User: I have a nanobody designed against a pentapeptide repeat-containing protein from Chloroflexota. How does it sit?

Target: MPSPRAGCRQDSDFVHPYVEAVTMQFTQNELYMLVNLSSGPLWLVGADLSGARLSRANLRGADLALCNLQNADLRGADLEGASLRGANLTGADLRNANLKGVTLDGATLENTRLHGAVMPDGSVVG

Starting design: QVQLQESGGGLVQAGGSLRLSCAASGSVSSRAYMGWYRQAPGKQREFVAISLPGDAIYAGSVKGRFTISRDNAKNTVYLQMNSLEPEDTAVYYCNVWQRGRRYWGQGTQVTVSA

This is the structural model for those sequences.
Amino acid sequence: MPSPRAGCRQDSDFVHPYVEAVTMQFTQNELYMLVNLSSGPLWLVGADLSGARLSRANLRGADLALCNLQNADLRGADLEGASLRGANLTGADLRNANLKGVTLDGATLENTRLHGAVMPDGSVVG
Amino acid sequence: QVQLQESGGGLVQAGGSLRLSCAASGSVSSRAYMGWYRQAPGKQREFVAISLPGDAIYAGSVKGRFTISRDNAKNTVYLQMNSLEPEDTAVYYCNVWQRGRRYWGQGTQVTVSA
């Protein structure tokens, strides 16, 4: 039996079809290029990175303020010194991530996995 | 909002050069990512080059032949395309990303004849 789940979103971001084509989040290939080919910290303020595959990514010093990181895979990612101010990390997987020196003010951490993570103060979740 | 206007496309013989320009109107951060994508007929849009503060990233197929540059005072990004090949034929799109939003121009045609 197929799922009875049917959704109709009331919230519309579309004023014109053109806007729909140009306002989408980074693709996974674009994230790969930014993370692995950039020579300095990334500026990703406000990005929709929900569900992004960022395990073991080098995100040191990145500005991820206000990002949507719901359900993102950040296992083993190096976020040392990054800003996650106001970020939505609901359901994100941060196991074994390096969060030393990260700013988390206003971040949402509900259902976030943190086992083995190095927290902003340097302590390890254990 | 940001609006983008490309110029500089055209027809050129293989081995030739073109310089594309993209002027942005509206509020564009000096930290915004500005770059170029292209789409050949029947193919998916592909990354070409992107300018970041103090940095540039290129697709492997254009590295060494194309150079991206940026004039923040004019909110303009340029793509110098040298040693053009027929395989570079495509519509080239200017792109800006900032603060969770991505903006595209309408594109400029580049045609490289053998």
């Amino acid at each position: 039996m197929p799922s009875p789940r049917a959704g109709c979103r009331q919230d519309s971001d579309f004023v014109h079809p053109y806007v729909e084509a140009v306002t989408m989040q980074f693709t996974q290939n674009e994230l790969y290029m930014l993370v692995n080919l950039s020579s300095g910290p990334l500026w990703l303020v406000g990005a929709d990175l929900s569900g992004a595959r960022l395990s073991r990514a080098n995100l040191r010093g990145a500005d991820l303020a206000l990002c949507n990181l719901q359900n993102a895979d950040l296992r083993g990612a190096d976020l040392e010194g990054a800003s996650l101010r106001g970020a939505n990390l609901t359901g994100a997987d941060l196991r074994n991530a390096n969060l030393k020196g990260v700013t988390l003010d206003g971040a949402t951490l509900e259902n976030t996995r943190l086992h083995g993570a190095v927290m902003p103060d340097g302590s390890v979740v254990g | 909002q940001v609006q983008l206007q490309e110029s500089g496309g055209g027809l050129v013989q293989a081995g030739g050069s073109l310089r594309l320009s993209c002027a942005a109107s509206g509020s564009v951060s000096s930290r915004a990512y500005m770059g170029w994508y292209r789409q050949a007929p029947g193919k998916q849009r592909e990354f070409v080059a992107i300018s970041l503060p103090g940095d540039a990233i290129y697709a492997g197929s254009v590295k060494g032949r194309f150079t991206i540059s940026r004039d923040n005072a004019k909110n303009t990004v340029y793509l110098q395309m040298n040693s053009l090949e027929p395989e570079d034929t495509a519509v080239y799109y200017c792109n800006v990303w900032q603060r969770g939003r991505r903006y595209w121009g309408q594109g400029t045609q580049v045609t490289v004849s053998a």

Expert: It lies against a target helix carrying Glu30, Met33, Leu34 and Leu37, and against nearby loops that include Phe26, Ser39 and Trp43. The binder's CDR2 and framework meet the helix, while CDR1 and CDR3 gather around target Trp43. Numbering is sequential along each chain, with no antibody scheme. All structures and outcomes here are computed, so any statement about binding is a prediction, never a measurement.

User: What does Arg102→Met do in the binder's CDR3?

Expert: Arg102 forms a salt bridge with target Glu30. The predicted effect of replacing it is positive, and this variant becomes the current lead. The binder repositions, Met102 rests against target Gln25 and Phe26, and binder Gly100 gains a backbone hydrogen bond to Gln25. Nonpolar contact here probably outweighs the lost charge pair.

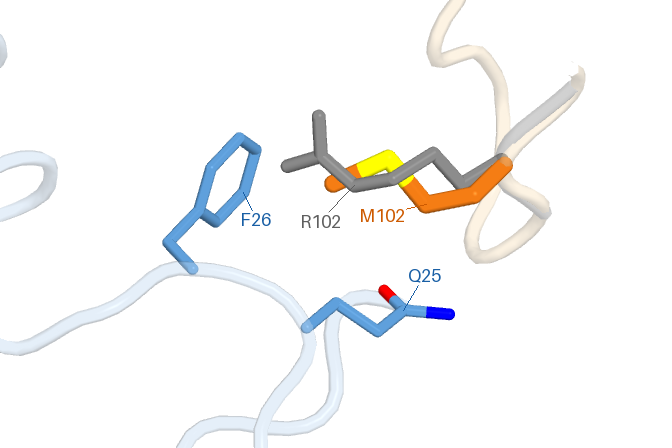
Arg102→Met by target Gln25 and Phe26, with the old binder overlaid on the new pose (old side chain gray, new orange, target residues blue). Each close-up shows one of several predicted models, with close polar atoms joined by dashes; only those that persist from model to model count as bonds in the text.

User: And Tyr33→Arg in CDR1?

Expert: Tyr33 touches target Phe26, Leu34 and Leu44 and hydrogen-bonds to the backbone of Trp43. The predicted effect is strongly negative, and no reliable binding arrangement emerges. Trading an aromatic ring for a charge among these hydrophobic residues is probably costly.

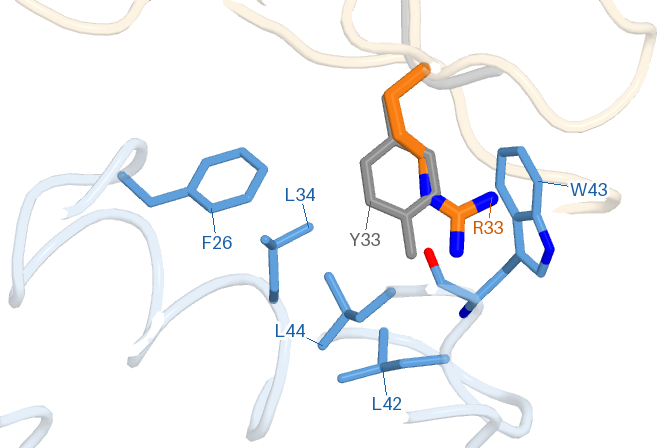
Tyr33→Arg overlaid on the earlier pose, with target Phe26, Leu34, Trp43 and Leu44.

User: What about Ile57→Met in CDR2?

Expert: Ile57 lies along target Met33, Leu34 and Leu37. Here the predicted effect is positive, so Met57 joins Met102 in the current lead. It keeps those neighbors and reaches target Ser38, while binder Tyr33 adds contact with target Trp43. A longer, unbranched side chain may follow the helix surface better.

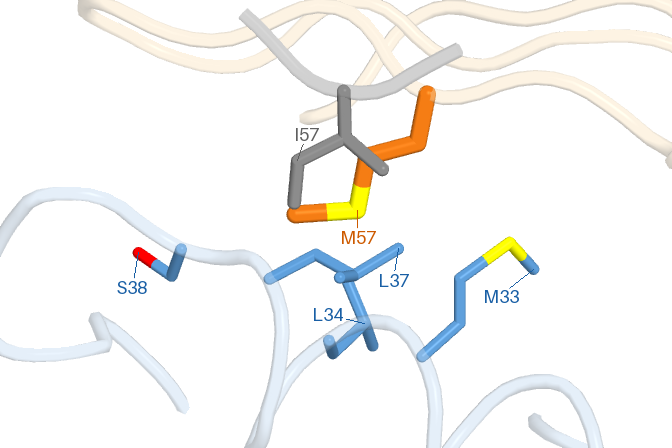
Ile57→Met beside target Met33, Leu34, Leu37 and Ser38.

User: How does Trp97→Phe fare in CDR3?

Expert: Trp97 hydrogen-bonds to target Gln25 and contacts Phe26, Trp43, Leu44 and Ala47. The change has a positive predicted effect and is carried into the current lead. Phe97 retains Phe26, Leu44 and Ala47, the binder settles differently, and its Ser29 now meets target Trp43. The smaller ring may fit this nonpolar patch well enough to offset the lost contacts.

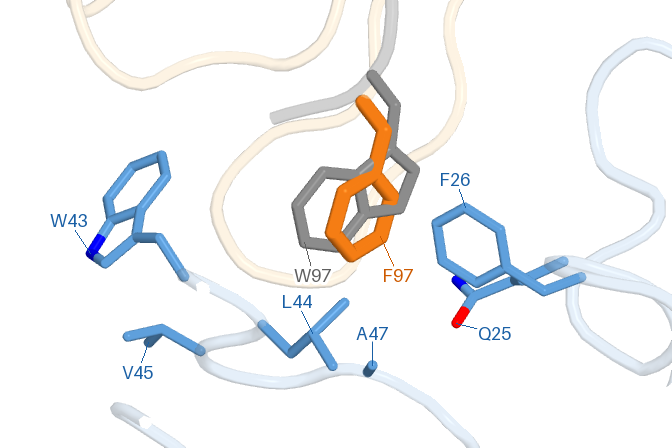
Trp97→Phe among target Gln25, Phe26, Trp43, Leu44 and Ala47.

User: What happens with Ile50→Val in CDR2?

Expert: Ile50 only grazes target Met33. The predicted effect is negative, so isoleucine stays. Val50 has no consistent contact with the target, and binder Leu52 loses target Leu34. Isoleucine's extra carbon may help support the neighboring contacts.

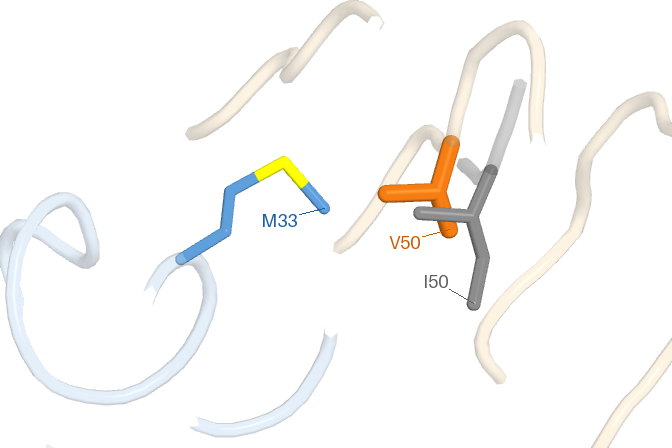
Ile50→Val near target Met33.

User: And Asp55→Ser, in the same loop?

Expert: Asp55 nestles against target Ser38 and Ser39, hydrogen-bonding to both, including the Ser39 backbone. This variant's predicted effect is negative. Ser55 still bonds to Ser39, and binder Gly54 adds a backbone bond there, but Ser38 is lost. Aspartate's branched carboxylate seems better able to span the neighboring serines.

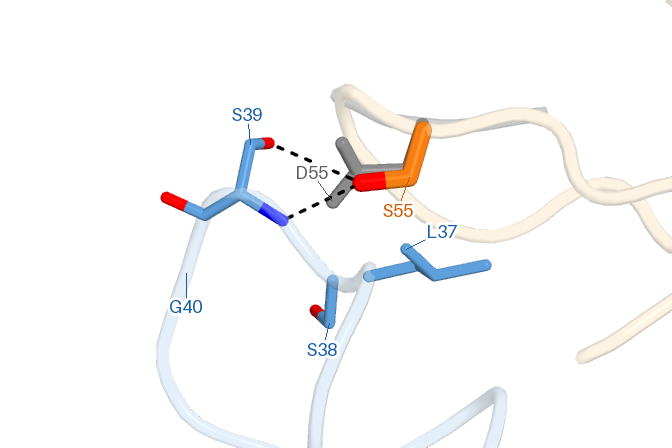
Asp55→Ser with target Leu37, Ser38, Ser39 and Gly40.

User: What does Tyr58→Arg do?

Expert: Tyr58, also in CDR2, just brushes target Met33. Against the current lead, the predicted effect is negative. Arg58 finds no lasting partner on the target, and binder Leu52 slips off target Leu34. The cost may be indirect, through the loop's shape.

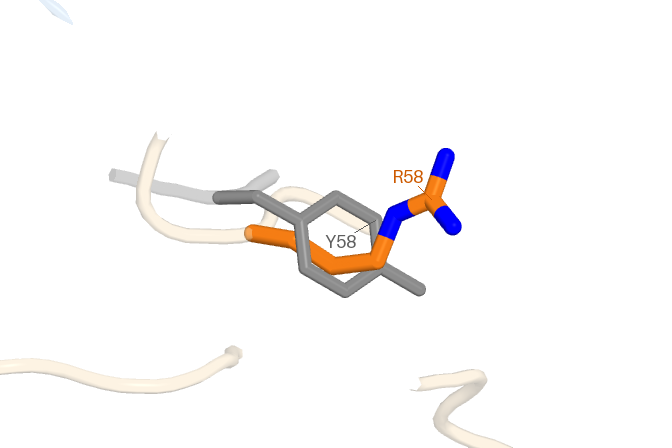
Tyr58→Arg, with no target residue near enough to draw.

User: How about Gly100→Leu in CDR3?

Expert: Gly100 uses its backbone to hydrogen-bond with target Gln25 and the backbone of Val45. The predicted effect is negative by a wide margin, leaving no dependable model of the complex. Such a close backbone approach probably leaves little room for a side chain, or needs a bend that glycine adopts most easily.

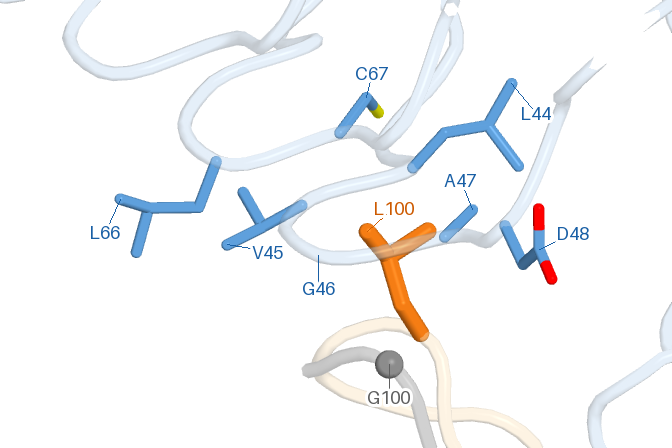
Gly100→Leu overlaid on the earlier pose, near target Leu44, Val45, Gly46 and Ala47.

User: What comes of Leu52→Glu in CDR2?

Expert: Leu52 leans on target Leu34. Glutamate has a strongly negative predicted effect, and the binder's placement becomes uncertain. A carboxylate pressed against leucine would shed water without gaining a polar partner, which likely explains the penalty.

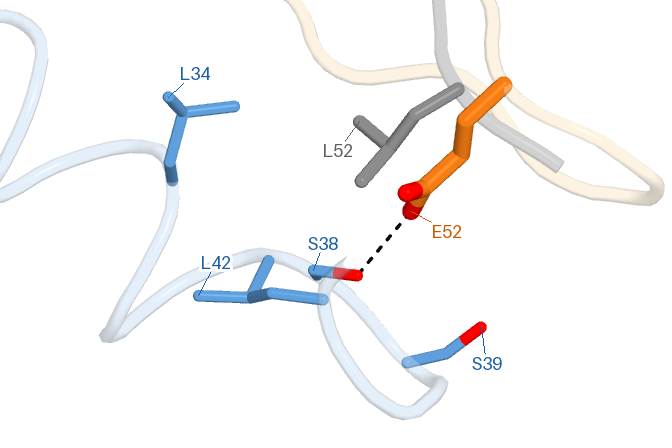
Leu52→Glu beside target Leu34, Ser38, Ser39 and Leu42.

User: And Phe97→Tyr?

Expert: Phe97 sits against target Phe26, Leu44 and Ala47. Adding a hydroxyl gives a negative predicted effect, so phenylalanine remains. Tyr97 touches target Gln25, Phe26 and Leu44 and hydrogen-bonds to the backbones of Leu44 and Val45. However, it gives up Ala47, and binder Tyr33 loses target Leu44. As with tryptophan, hydrogen bonding seems to count for less here than a compact nonpolar fit.

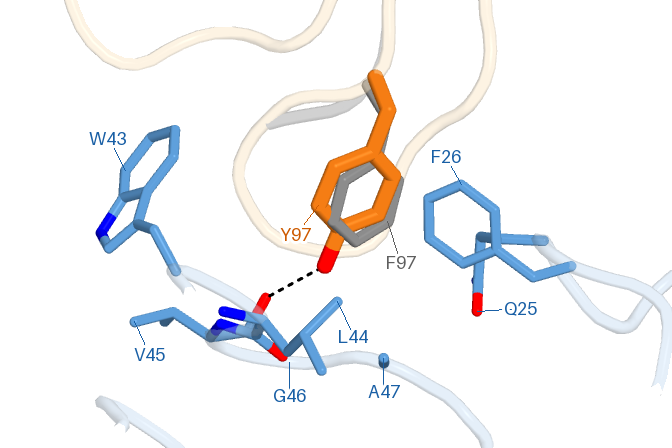
Phe97→Tyr among target Gln25, Phe26, Leu44, Val45 and Ala47.

User: What about Arg31→Met in CDR1?

Expert: Arg31 lies against target Trp43. The predicted effect comes out negative. Met31 touches the same tryptophan, so the contacts don't explain the difference. Arginine's positive charge can interact favorably with an aromatic ring, but that is only a possibility here.

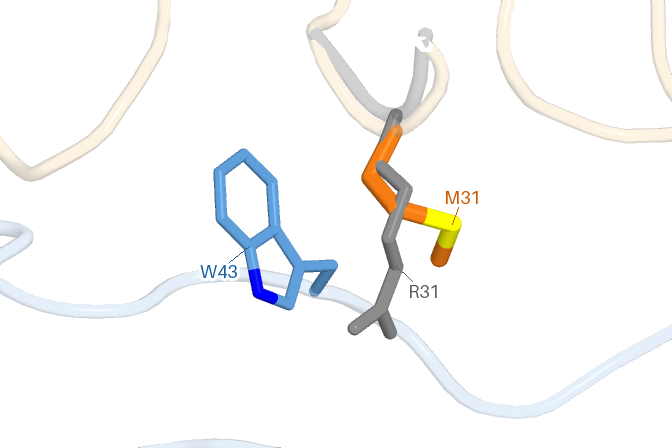
Arg31→Met next to target Trp43.

User: How does Ala32→Met fare?

Expert: Ala32 in CDR1 makes only glancing contact with target Trp43. The change brings a large negative predicted effect. Met32 hardly touches Trp43 either, but the binder moves. Its Arg31 gains a salt bridge with target Asp63, and its Pro53 meets target Ser39 and Trp43. Meanwhile binder Ser29 loses target Trp43, Tyr33 loses Leu44, and Asp55 loses its hydrogen bond to Ser38. The added bulk probably pushes the binder into a poorer fit.

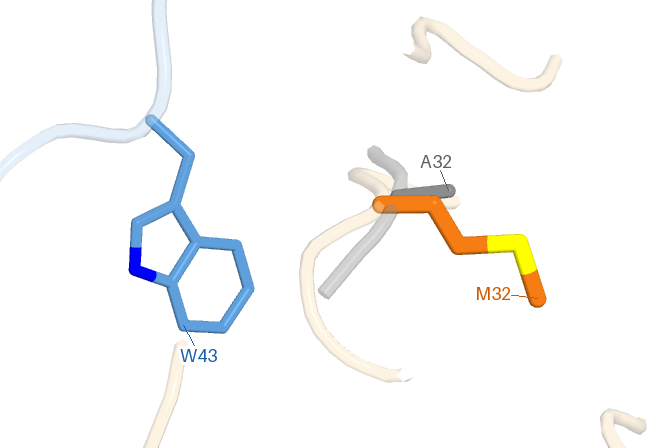
Ala32→Met next to target Trp43.

User: What does Met102→Ser do?

Expert: Met102 covers target Gln25 and Phe26. With serine, the predicted effect is sharply negative. Ser102 only skims Gln25 and no longer reaches Phe26, though binder Phe97 picks up Gln25. This suggests that methionine's advantage over arginine comes from its own nonpolar contact, since merely removing the charge does not suffice.

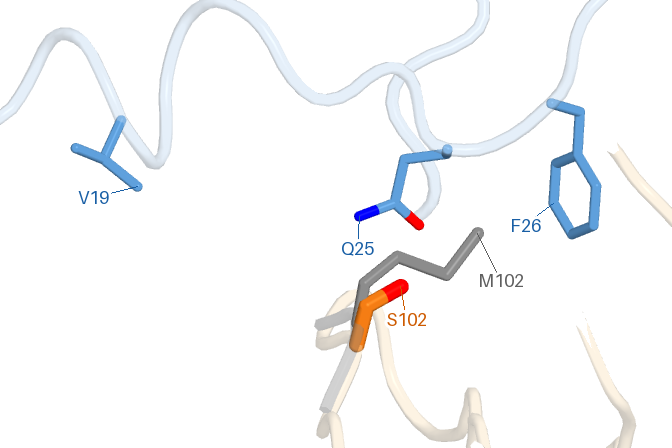
Met102→Ser with target Val19, Gln25 and Phe26.

User: And Gly54→Tyr in CDR2?

Expert: Gly54 sits at the fringe of target Ser39. A negative predicted effect follows. The binder shifts, yet Tyr54 remains just as marginal to Ser39. The contacts offer no clear cause, though the loop may depend on glycine's flexibility.

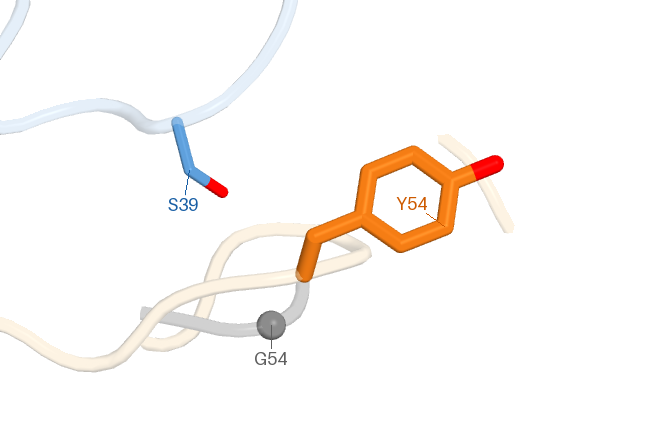
Gly54→Tyr near target Ser39.

User: What happens with Ala32→Val?

Expert: Ala32 again starts by grazing target Trp43. The predicted effect is strongly negative. Val32 adds no real contact, and the binder is displaced. Its Arg31 pairs with target Asp63, its Pro53 backbone bonds to target Ser39, and its Leu52 trades target Leu34 for Leu37. Binder Ser29 and Tyr33 lose target Trp43 and Leu44, respectively. Together with methionine, this suggests little room beyond a methyl group.

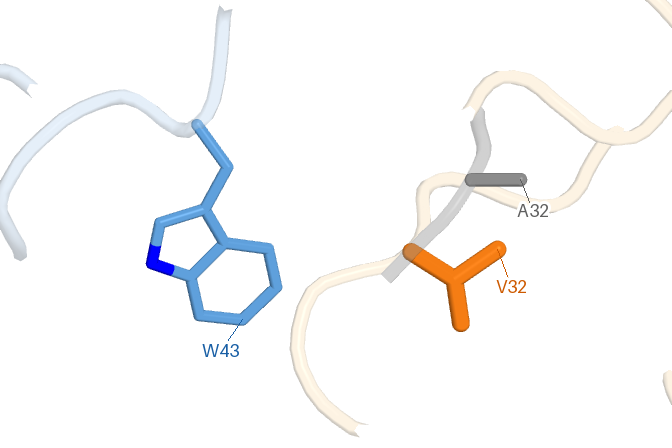
Ala32→Val next to target Trp43.

User: How about Gly100→Lys?

Expert: Gly100 provides the backbone hydrogen bonds to target Gln25 and Val45. For lysine, the predicted effect is heavily negative, with no trustworthy placement on the target. Since both nonpolar leucine and charged lysine do this, the likely problem is crowding or backbone geometry.

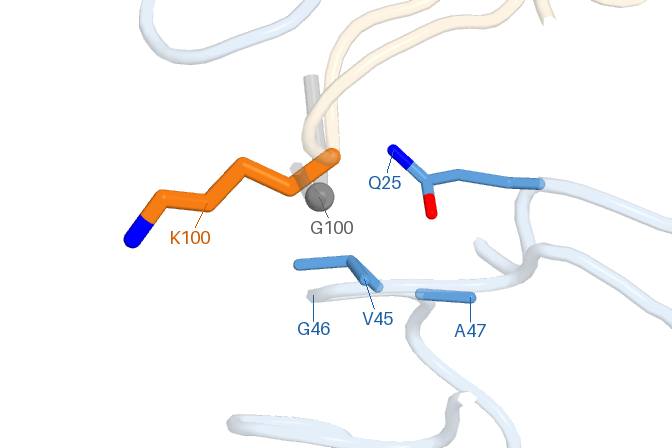
Gly100→Lys with target Gln25, Val45, Gly46 and Ala47.

User: And Tyr58→Trp?

Expert: Tyr58 has just its faint contact with target Met33. The predicted effect is negative, and tyrosine stays. Like arginine, Trp58 does not consistently reach the target, so being aromatic is evidently not enough. The contacts say little more about why.

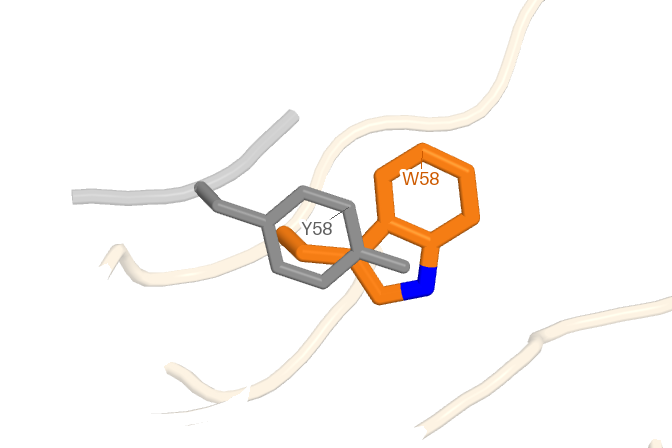
Tyr58→Trp, with no target residue near enough to draw.

User: Which design comes out best overall, and what does this target want?

Expert: The best carries Ile57→Met/Trp97→Phe/Arg102→Met. Its predicted effect relative to the start is strongly positive, and its interface is modelled with confidence.

Final design: QVQLQESGGGLVQAGGSLRLSCAASGSVSSRAYMGWYRQAPGKQREFVAISLPGDAMYAGSVKGRFTISRDNAKNTVYLQMNSLEPEDTAVYYCNVFQRGRMYWGQGTQVTVSA

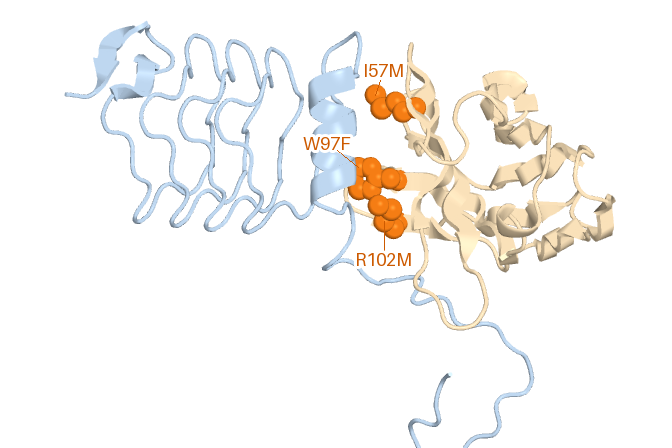
The whole final complex, with the target pale blue, the binder pale orange and side chains that differ from the start as orange spheres.

The predictions favor well-fitted hydrophobic side chains at the center. Around target Phe26 and Leu44, that means binder Tyr33, a compact nonpolar ring at 97, and methionine at 102 reaching Phe26 and Gln25. Along the target helix, it means binder Leu52 against Leu34 and a long, flexible Met57 stretching from Met33 to Ser38. Framework Tyr37 and Phe47 also meet the helix, around target Glu30 and Met33, though no variant tests them.

Around that center, the predictions favor binder Asp55 bonding to target Ser38 and Ser39, Arg31 against target Trp43, and Gly100 bringing its backbone up to target Gln25 and Val45. Binder Ile50, Gly54 and Tyr58 are preferred to the replacements tried, despite touching the target so little.

The changes to avoid are charges at binder positions 33 and 52, added bulk at 32 and 100, and a short polar residue at 102. A new hydrogen bond or salt bridge is not expected to help if it comes at the cost of the hydrophobic fit.